Recognition of bacterial CutA by a designed nanobody

The surface that this nanobody covered on the bacterial divalent-cation tolerance protein CutA combined helices, strands and loops. Prolines and aromatic rings offered nonpolar contact, acidic side chains lay around them, and exposed backbone provided hydrogen-bond partners. All structures and binding effects described here came from computation, not measurement.

Target sequence: MSDFNLIIVTAPDEEVAASIAKTIVEERLAGCVNIVKGIRSIYSWEGKTEDEPEVMMFIKTRKSLYKPLERRLIDLHPYSVPEVICLELKDGSEDYFKWLRDVTVDI

Starting nanobody sequence: QVQLAESGGGLVQPGGSLRLSCSASGGTSRINYMGWYRQAPGKQRELVASIVNKRITTTNYADSVKGRFTISRDNVEKRVYLEMNNLKPEDTAVYYCNAYEERRGYWGQGTQVTVSS

The predicted pose of the binder on its target:
């Protein structure tokens, strides 16, 4: 496994997602955020099936930054129970990972 | 359960102004997100503006309305406004209020805004 994670977050609209993304990149908690508009989220909440339009965020950063990133995301996110899930990146291009390290805080 | 009620829609001439209001009632938890969306006939619903109230207040706008529309939330925290200035025929749509309590989204019934001579 590499030293890097992919974090998936959903948000209610694209401008909220962009605001969160700018904040975490400016704070060097993440190196890159991709925002995908036009997703449809179907999920169970309090005994009912919800069906809502949302956007998806793909966040790339160091493995070591997951916990502070998670805390910041929960602080910024409008939902009480935001979707913040983490996948370990098995591999990636060497130059891209070097860049990710260069643009994020160490430790 | 949160119930949303919109008001303030109507017919206005191009260049005119309207103020939409949405009140939220019911619910037992804090509402941190409120937003306005619109849907014109034959088009997909689109974001107009949203406001997030957590440790800080953040306002968000679609590019098509920046500088003309202002979203705000009064001190009661359960009412959101959309000030719409310099209205154009392209702004004609049904405007919907949206709010999230915890993880559940709620929608109002919509209010018609028509910009026509």
């Amino acid at each position: 496994m590499s030293d890097f994670n992919l974090i998936i977050v959903t948000a209610p609209d694209e401008e909220v997602a962009a605001s969160i993304a700018k904040t975490i990149v400016e704070e060097r908690l993440a190196g890159c955020v991709n925002i995908v508009k036009g997703i449809r989220s179907i999920y169970s909440w309090e005994g009912k099936t919800e069906d809502e339009p949302e956007v998806m965020m793909f966040i790339k950063t160091r493995k070591s930054l997951y916990k502070p990133l998670e805390r910041r995301l929960i602080d910024l996110h409008p939902y009480s129970v935001p979707e913040v899930i983490c996948l370990e990146l098995k591999d990636g291009s060497e130059d891209y990972f070097k860049w990710l390290r260069d643009v994020t805080v160490d430790i | 359960q949160v119930q949303l009620a919109e008001s303030g829609g109507g017919l206005v001439q191009p260049g005119g102004s309207l103020r939409l209001s949405c009140s939220a009632s019911g619910g037992t938890s804090r509402i941190n997100y409120m937003g306005w969306y619109r849907q014109a006939p034959g088009k997909q619903r689109e974001l107009v503006a949203s406001i997030v109230n957590k440790r800080i207040t953040t306002t968000n706008y679609a590019d098509s309305v920046k500088g003309r529309f202002t979203i705000s939330r009064d001190n009661v925290e359960k009412r959101v406004y959309l000030e719409m200035n310099n209205l154009k025929p392209e702004d004609t749509a049904v405007y919907y209020c949206n709010a999230y309590e915890e993880r559940r989204g709620y929608w109002g019934q919509g209010t018609q805004v028509t910009v026509s001579s």

Residues are numbered sequentially along each chain, not by an antibody scheme. In the starting model, the binder's CDR1 loop lay against target Pro12 and Pro78, CDR2 approached target Asp75, and CDR3 reached target Tyr43, Trp45 and Tyr79. Each variant was made from the best design so far, called the template.

The first variant combined Ser29 to Gly in CDR1 with Thr57 to Val in CDR2. Neither original residue made a lasting contact with the target. The pair was predicted to bind more tightly than the starting design and became the template. Neither replacement engaged the target either. Binder Arg104 moved away from the similarly charged target Lys48, but the contacts offered no clear explanation, and neither mutation could be credited alone.

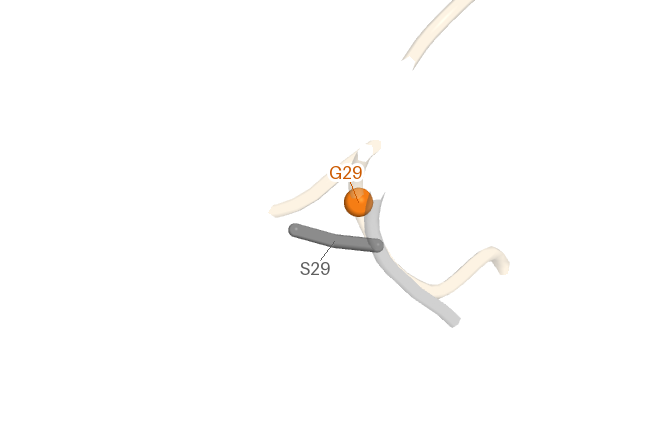
Ser29 to Gly, with the old side chain gray and the new one orange; target residues, blue in other close-ups, are too distant to appear. The close-ups each come from a single predicted structure, whose polar contacts are dashed; the text counts only contacts that most of the models share.

Tyr33 to Phe was paired with Arg103 to Leu. The tyrosine had touched target Pro12, Val16 and Pro78 and hydrogen-bonded to Asp13. The arginine had lain against target Tyr43, Trp45 and Tyr79 and formed a salt bridge with Glu54. Relative to the template, predicted binding was far worse. The variant could not be placed reliably, so the loss of these polar interactions was only a plausible cause.

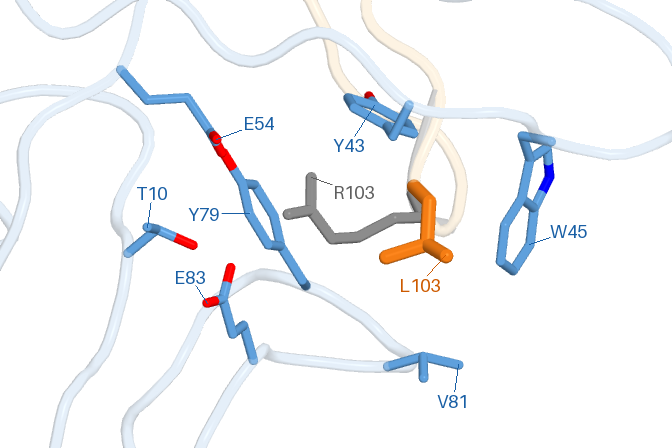
Arg103 to Leu, overlaid on the template's pose, with target Tyr43, Trp45, Glu54 and Tyr79.

Glu102 to Gly removed a CDR3 side chain that had rested on target Ser80. Compared with the template, this variant ranked higher for predicted binding and was carried forward. The glycine formed a backbone-to-backbone hydrogen bond with target Ser80, and the binder shifted: its framework Tyr37 gained contacts with target Asp13 and Glu15, while its Asn32 left target Pro78 and its Tyr33 left target Pro12. Shedding bulk and negative charge probably let the loop settle against this acidic surface.

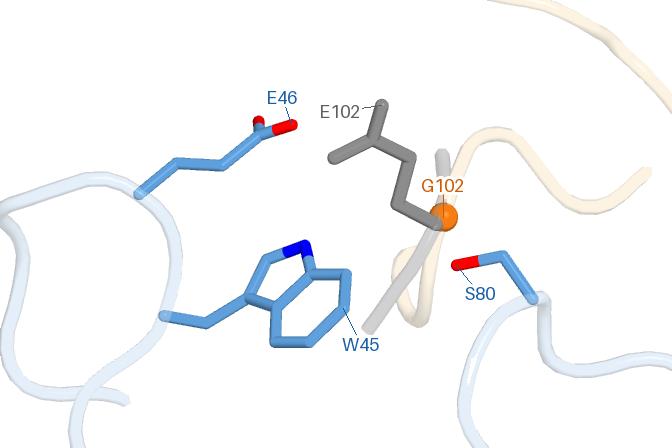
Glu102 to Gly, with target Trp45, Glu46 and Ser80.

Arg104 to His replaced a CDR3 residue that formed a salt bridge with target Glu50, near Lys48. Modelled association was strongly disfavored relative to the template. Histidine only grazed target Glu50 and Glu52, and binder Arg103 lost contact with target Trp45. A shorter, mostly neutral side chain apparently could not stand in for the ion pair.

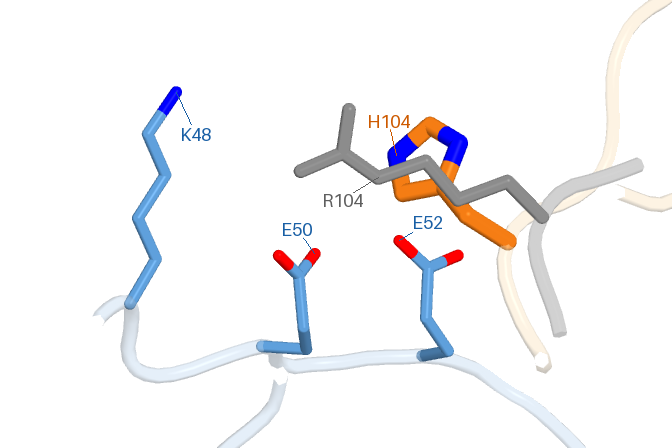
Arg104 to His, with target Lys48, Glu50 and Glu52.

Tyr33 to Arg exchanged the CDR1 ring resting on target Pro78 for a flexible, charged chain. The mutation greatly impaired predicted binding. Arginine still reached the proline, but binder Tyr37 lost its packing against target Asp13, and binder Leu47 its backbone hydrogen bond to target Glu15. Aromatic faces pack well against proline, and the ring may have steadied the neighboring framework contacts.

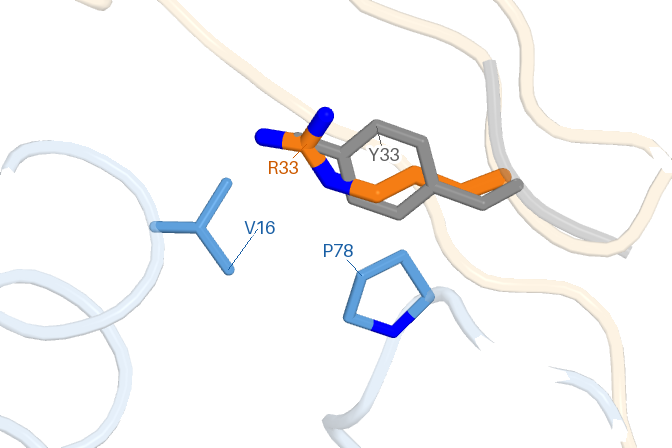
Tyr33 to Arg, beside target Val16 and Pro78.

Ile56 to Val shortened a CDR2 side chain that leaned on target Asp75. With this mutation, the computed association seemed to hold, and the template was kept. Valine made the same contact, suggesting that the extra carbon of isoleucine contributed little.

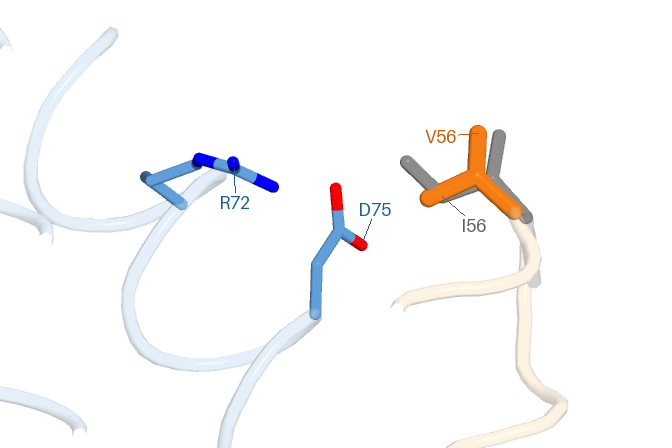
Ile56 to Val, with target Arg72 and Asp75.

Arg103 to Tyr altered the CDR3 residue that lay among target Tyr43, Trp45 and Tyr79 and paired with Glu54. The variant was predicted to bind far more loosely than the template. Tyrosine touched target Trp45, Tyr79 and Val81 and hydrogen-bonded to the Val81 backbone, but lost Tyr43 and the salt bridge. The site probably preferred a cation, which can attract both aromatic faces and a carboxylate.

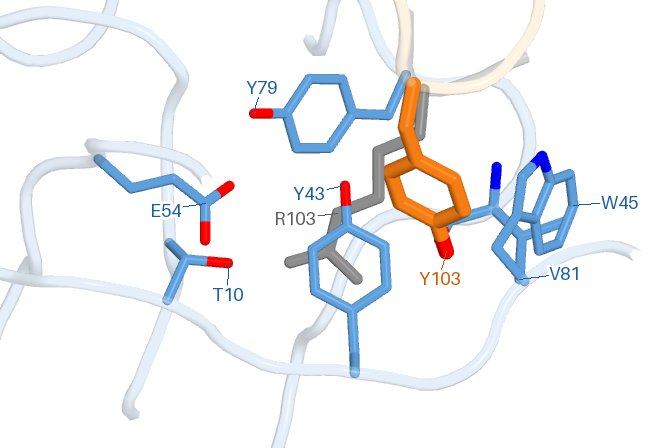
Arg103 to Tyr, among target Tyr43, Trp45, Glu54, Tyr79 and Val81.

Lys54 to Tyr changed a CDR2 residue that hydrogen-bonded to the backbone of target Ile74, His77 and Tyr79. Relative to the template, the variant was expected to bind much worse. The ring rested on target Ile74 without those bonds, and binder Tyr37 and Arg103 each lost some packing. Lysine's ammonium group can serve several carbonyls at the end of a helix, a role that a single hydroxyl probably could not fill.

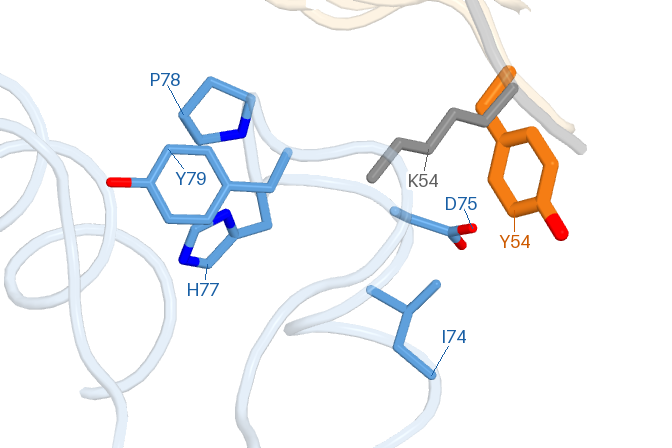
Lys54 to Tyr, with target Ile74, His77 and Tyr79.

Gly102 to Asp was combined with Arg104 to His, at positions that had bonded to the target's Ser80 backbone and Glu50 side chain, respectively. Against the template, the variant ranked far lower for predicted binding. Aspartate kept the backbone bond and touched target Trp45 and Val81, while histidine met target Tyr43, Trp45 and Glu50. The binder shifted, drawing its Tyr37 off target Asp13 and Glu15. Histidine had already been costly alone, so the aspartate's share was uncertain.

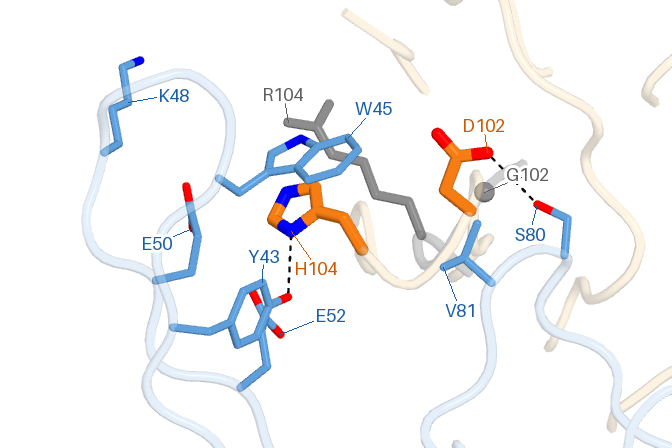
Gly102 to Asp and Arg104 to His, with target Tyr43, Trp45, Glu50, Ser80 and Val81.

Val52 to Thr introduced a hydroxyl where CDR2 touched target Leu76. Modelled association was on par with the template, which stayed unchanged. Threonine preserved the contact, and its similar branched shape suggested that some polarity was tolerable if size was conserved.

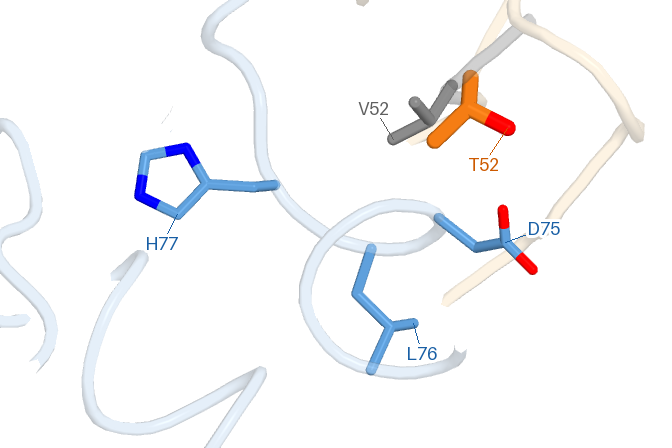
Val52 to Thr, beside target Asp75, Leu76 and His77.

Arg103 to His put a small ring in place of the chain spanning the target's aromatic cluster and Glu54. The mutation impaired predicted binding. Histidine still touched target Tyr43, Trp45 and Tyr79 and added a hydrogen bond to the Val81 backbone, but formed no salt bridge. The missing charge probably explained the loss, while the retained aromatic contacts may have made it milder than with tyrosine.

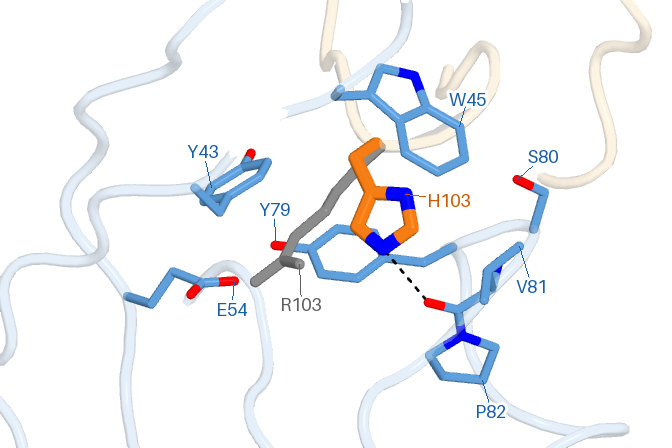
Arg103 to His, among target Tyr43, Trp45, Glu54, Tyr79 and Val81.

Gly102 to Ile added a branched side chain where the binder's backbone bonded to target Ser80. With this mutation, the computed association seemed to deteriorate sharply. The bond survived and isoleucine met target Trp45 and Val81, but binder Arg103 parted from target Trp45 and binder Tyr37 from target Glu15. The added bulk probably made its own contacts at the expense of more useful ones.

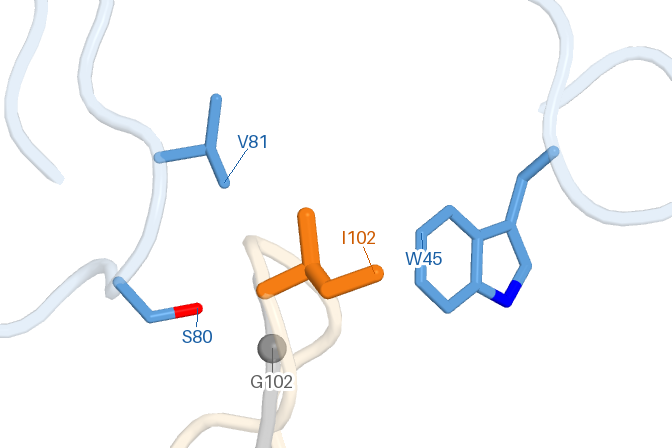
Gly102 to Ile, with target Trp45, Ser80 and Val81.

Val52 to Phe enlarged the binder residue beside target Leu76. The predicted complex was much weaker than the template's. Phenylalanine spread across target Leu76, His77 and Pro78, while binder Ile56 and Thr58 lost their respective contacts with target Asp75 and Leu76. Together with the tolerance for threonine, this suggested a space suited to a small residue, where a ring displaced its neighbors.

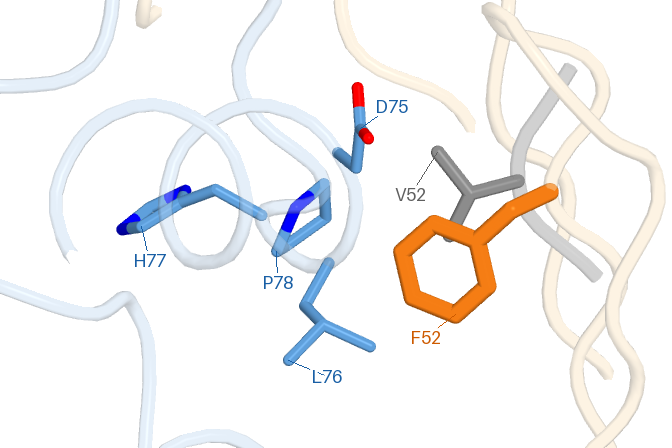
Val52 to Phe, beside target Leu76, His77 and Pro78.

Tyr33 to Val and Arg104 to Gln changed the binder's partners for target Pro78 and Glu50. Relative to the template, modelled binding was far poorer. Valine still touched the proline, whereas glutamine merely brushed target Trp45 and Glu50. Losing the aromatic face and losing the salt bridge could both have mattered, but their effects were not separated.

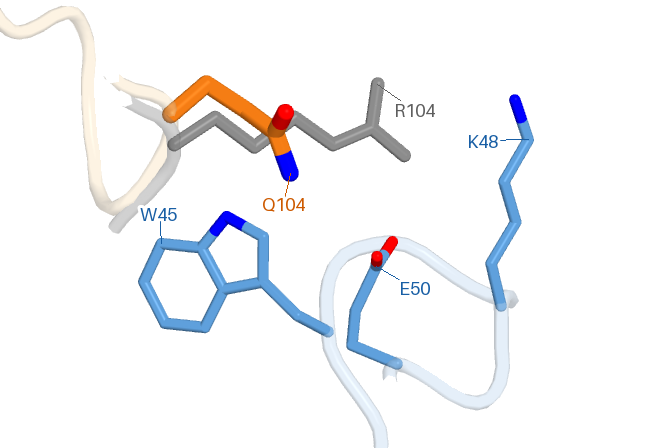
Arg104 to Gln, with target Trp45, Lys48 and Glu50.

Arg55 to Tyr accompanied Gly102 to Thr. The CDR2 arginine had lain against target Arg71 and formed a salt bridge with Asp75, and the glycine had bonded to target Ser80. The variant ranked far below the template for predicted binding. Tyrosine found no lasting partner. Threonine kept the backbone bond and touched target Trp45, which binder Arg103 no longer did. The lost ion pair, crowding in CDR3, or both may have been responsible.

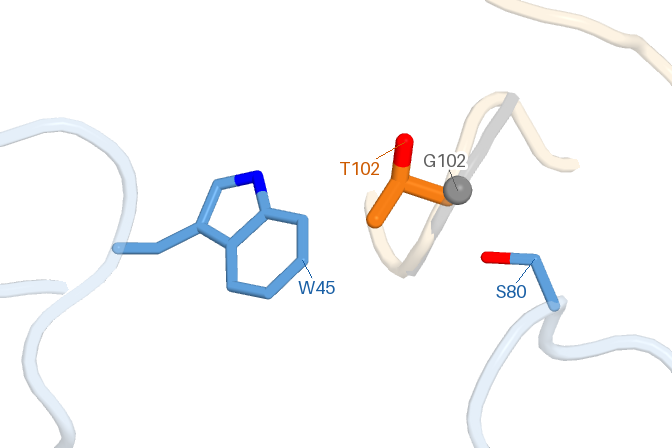
Gly102 to Thr, with target Trp45 and Ser80.

Tyr33 to Gln was joined with Gly102 to Val, at the contacts with target Pro78 and Ser80. Computed association was heavily disfavored relative to the template. Both contacts persisted, and valine also reached target Trp45 and Val81, while binder Arg103 again lost the tryptophan. This resembled the crowding inferred for isoleucine, although removal of the CDR1 ring may also have contributed.

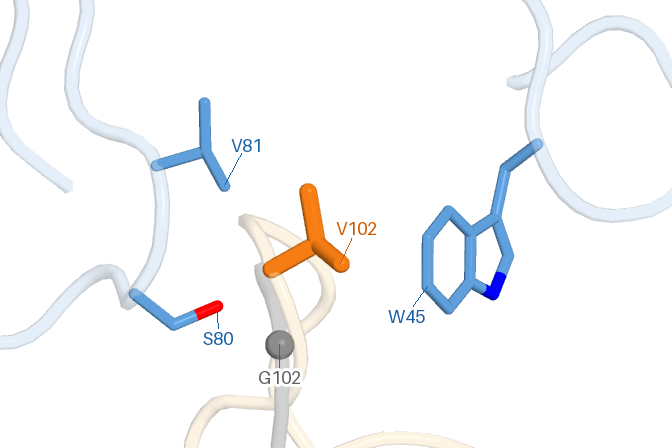
Gly102 to Val, with target Trp45, Ser80 and Val81.

Tyr33 to Trp enlarged the binder's ring on target Pro78. The mutation improved predicted binding, and the variant became the template. Tryptophan covered target Val16 as well as Pro78. Elsewhere, binder Thr58 gained a hydrogen bond to target Arg72, and binder Ile56 left target Asp75. The broader indole probably bridged the two nonpolar residues while preserving an aromatic face for the proline.

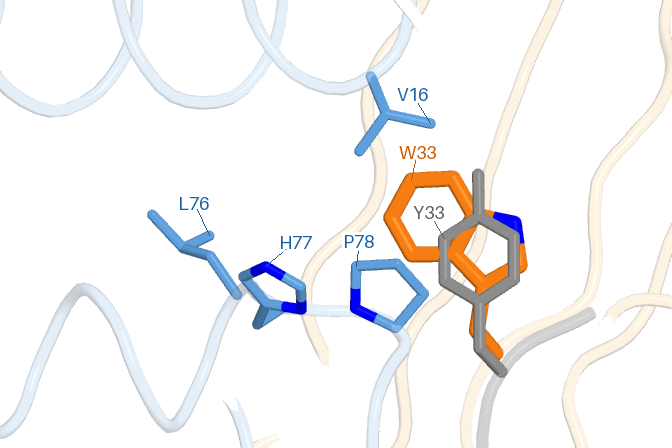
Tyr33 to Trp, with target Val16, Leu76, His77 and Pro78.

Tyr100 to Met was combined with Arg103 to Tyr in CDR3. The original tyrosine had covered target Pro12, Pro78 and Tyr79, and the arginine had engaged the target's aromatic cluster and Glu54. With these mutations, modelled association seemed to deteriorate severely, and no dependable binding geometry emerged. The arginine replacement had been damaging alone, so the effect of methionine remained unknown.

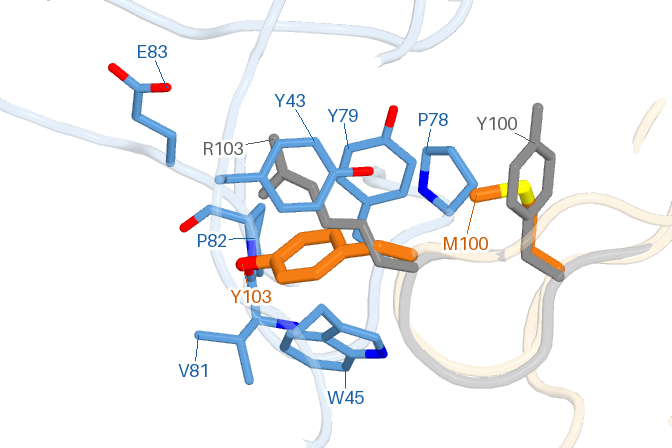
Tyr100 to Met and Arg103 to Tyr, overlaid on the template's pose, with target Tyr43, Trp45, Pro78 and Tyr79.

Trp33 to Ile was also tried with Arg103 to Tyr, replacing the ring on target Val16 and Pro78 and the cation paired with target Glu54. The variant was predicted to bind far less tightly than the template. Its position on the target was too uncertain to assign contacts. Two anchors may have been weakened together, but the isoleucine's part could not be isolated.

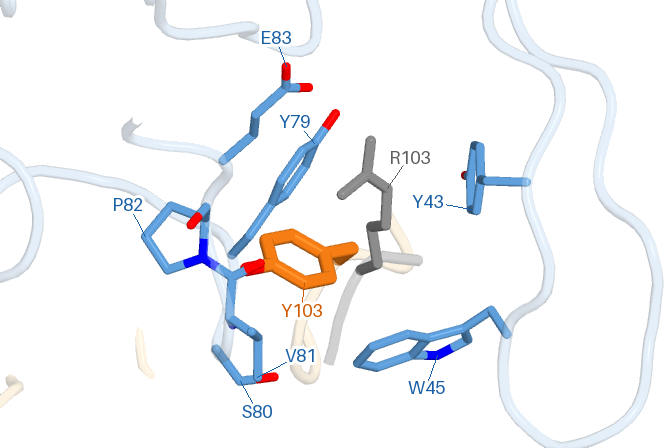
Arg103 to Tyr, overlaid on the template's pose, with target Tyr43, Trp45, Tyr79 and Val81.

The best design carried Ser29 to Gly, Tyr33 to Trp, Thr57 to Val and Glu102 to Gly. Its predicted binding was far better than that of the starting nanobody, and its interface was modelled with confidence.

Final nanobody sequence: QVQLAESGGGLVQPGGSLRLSCSASGGTGRINWMGWYRQAPGKQRELVASIVNKRIVTTNYADSVKGRFTISRDNVEKRVYLEMNNLKPEDTAVYYCNAYEGRRGYWGQGTQVTVSS

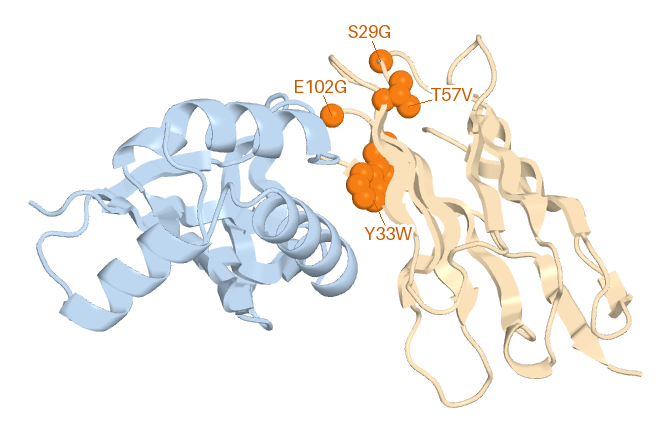
The final complex, with the target pale blue, the binder pale orange and the side chains that differ from the start as orange spheres.

Against this surface, the predictions favored long, positively charged side chains at three binder positions: Arg103 among the target's aromatic rings and paired with its Glu54, Arg104 at target Glu50, and Lys54 at the backbone of target Ile74, His77 and Tyr79. They also favored a broad aromatic ring at binder position 33, spanning target Val16 and Pro78, glycine at 102 against the target Ser80 backbone, and a small residue such as valine or threonine at 52. Binder Tyr100 and framework Tyr37 completed much of the interface but were never changed alone, and position 56 accepted either isoleucine or valine.

The predictions disfavored replacing those three cations with neutral side chains, exchanging the ring at 33 for arginine, and adding bulk at 52 or 102. Larger side chains at those two positions made new contacts but displaced their neighbors', so the models favored added size only where the surface appeared to have room for it.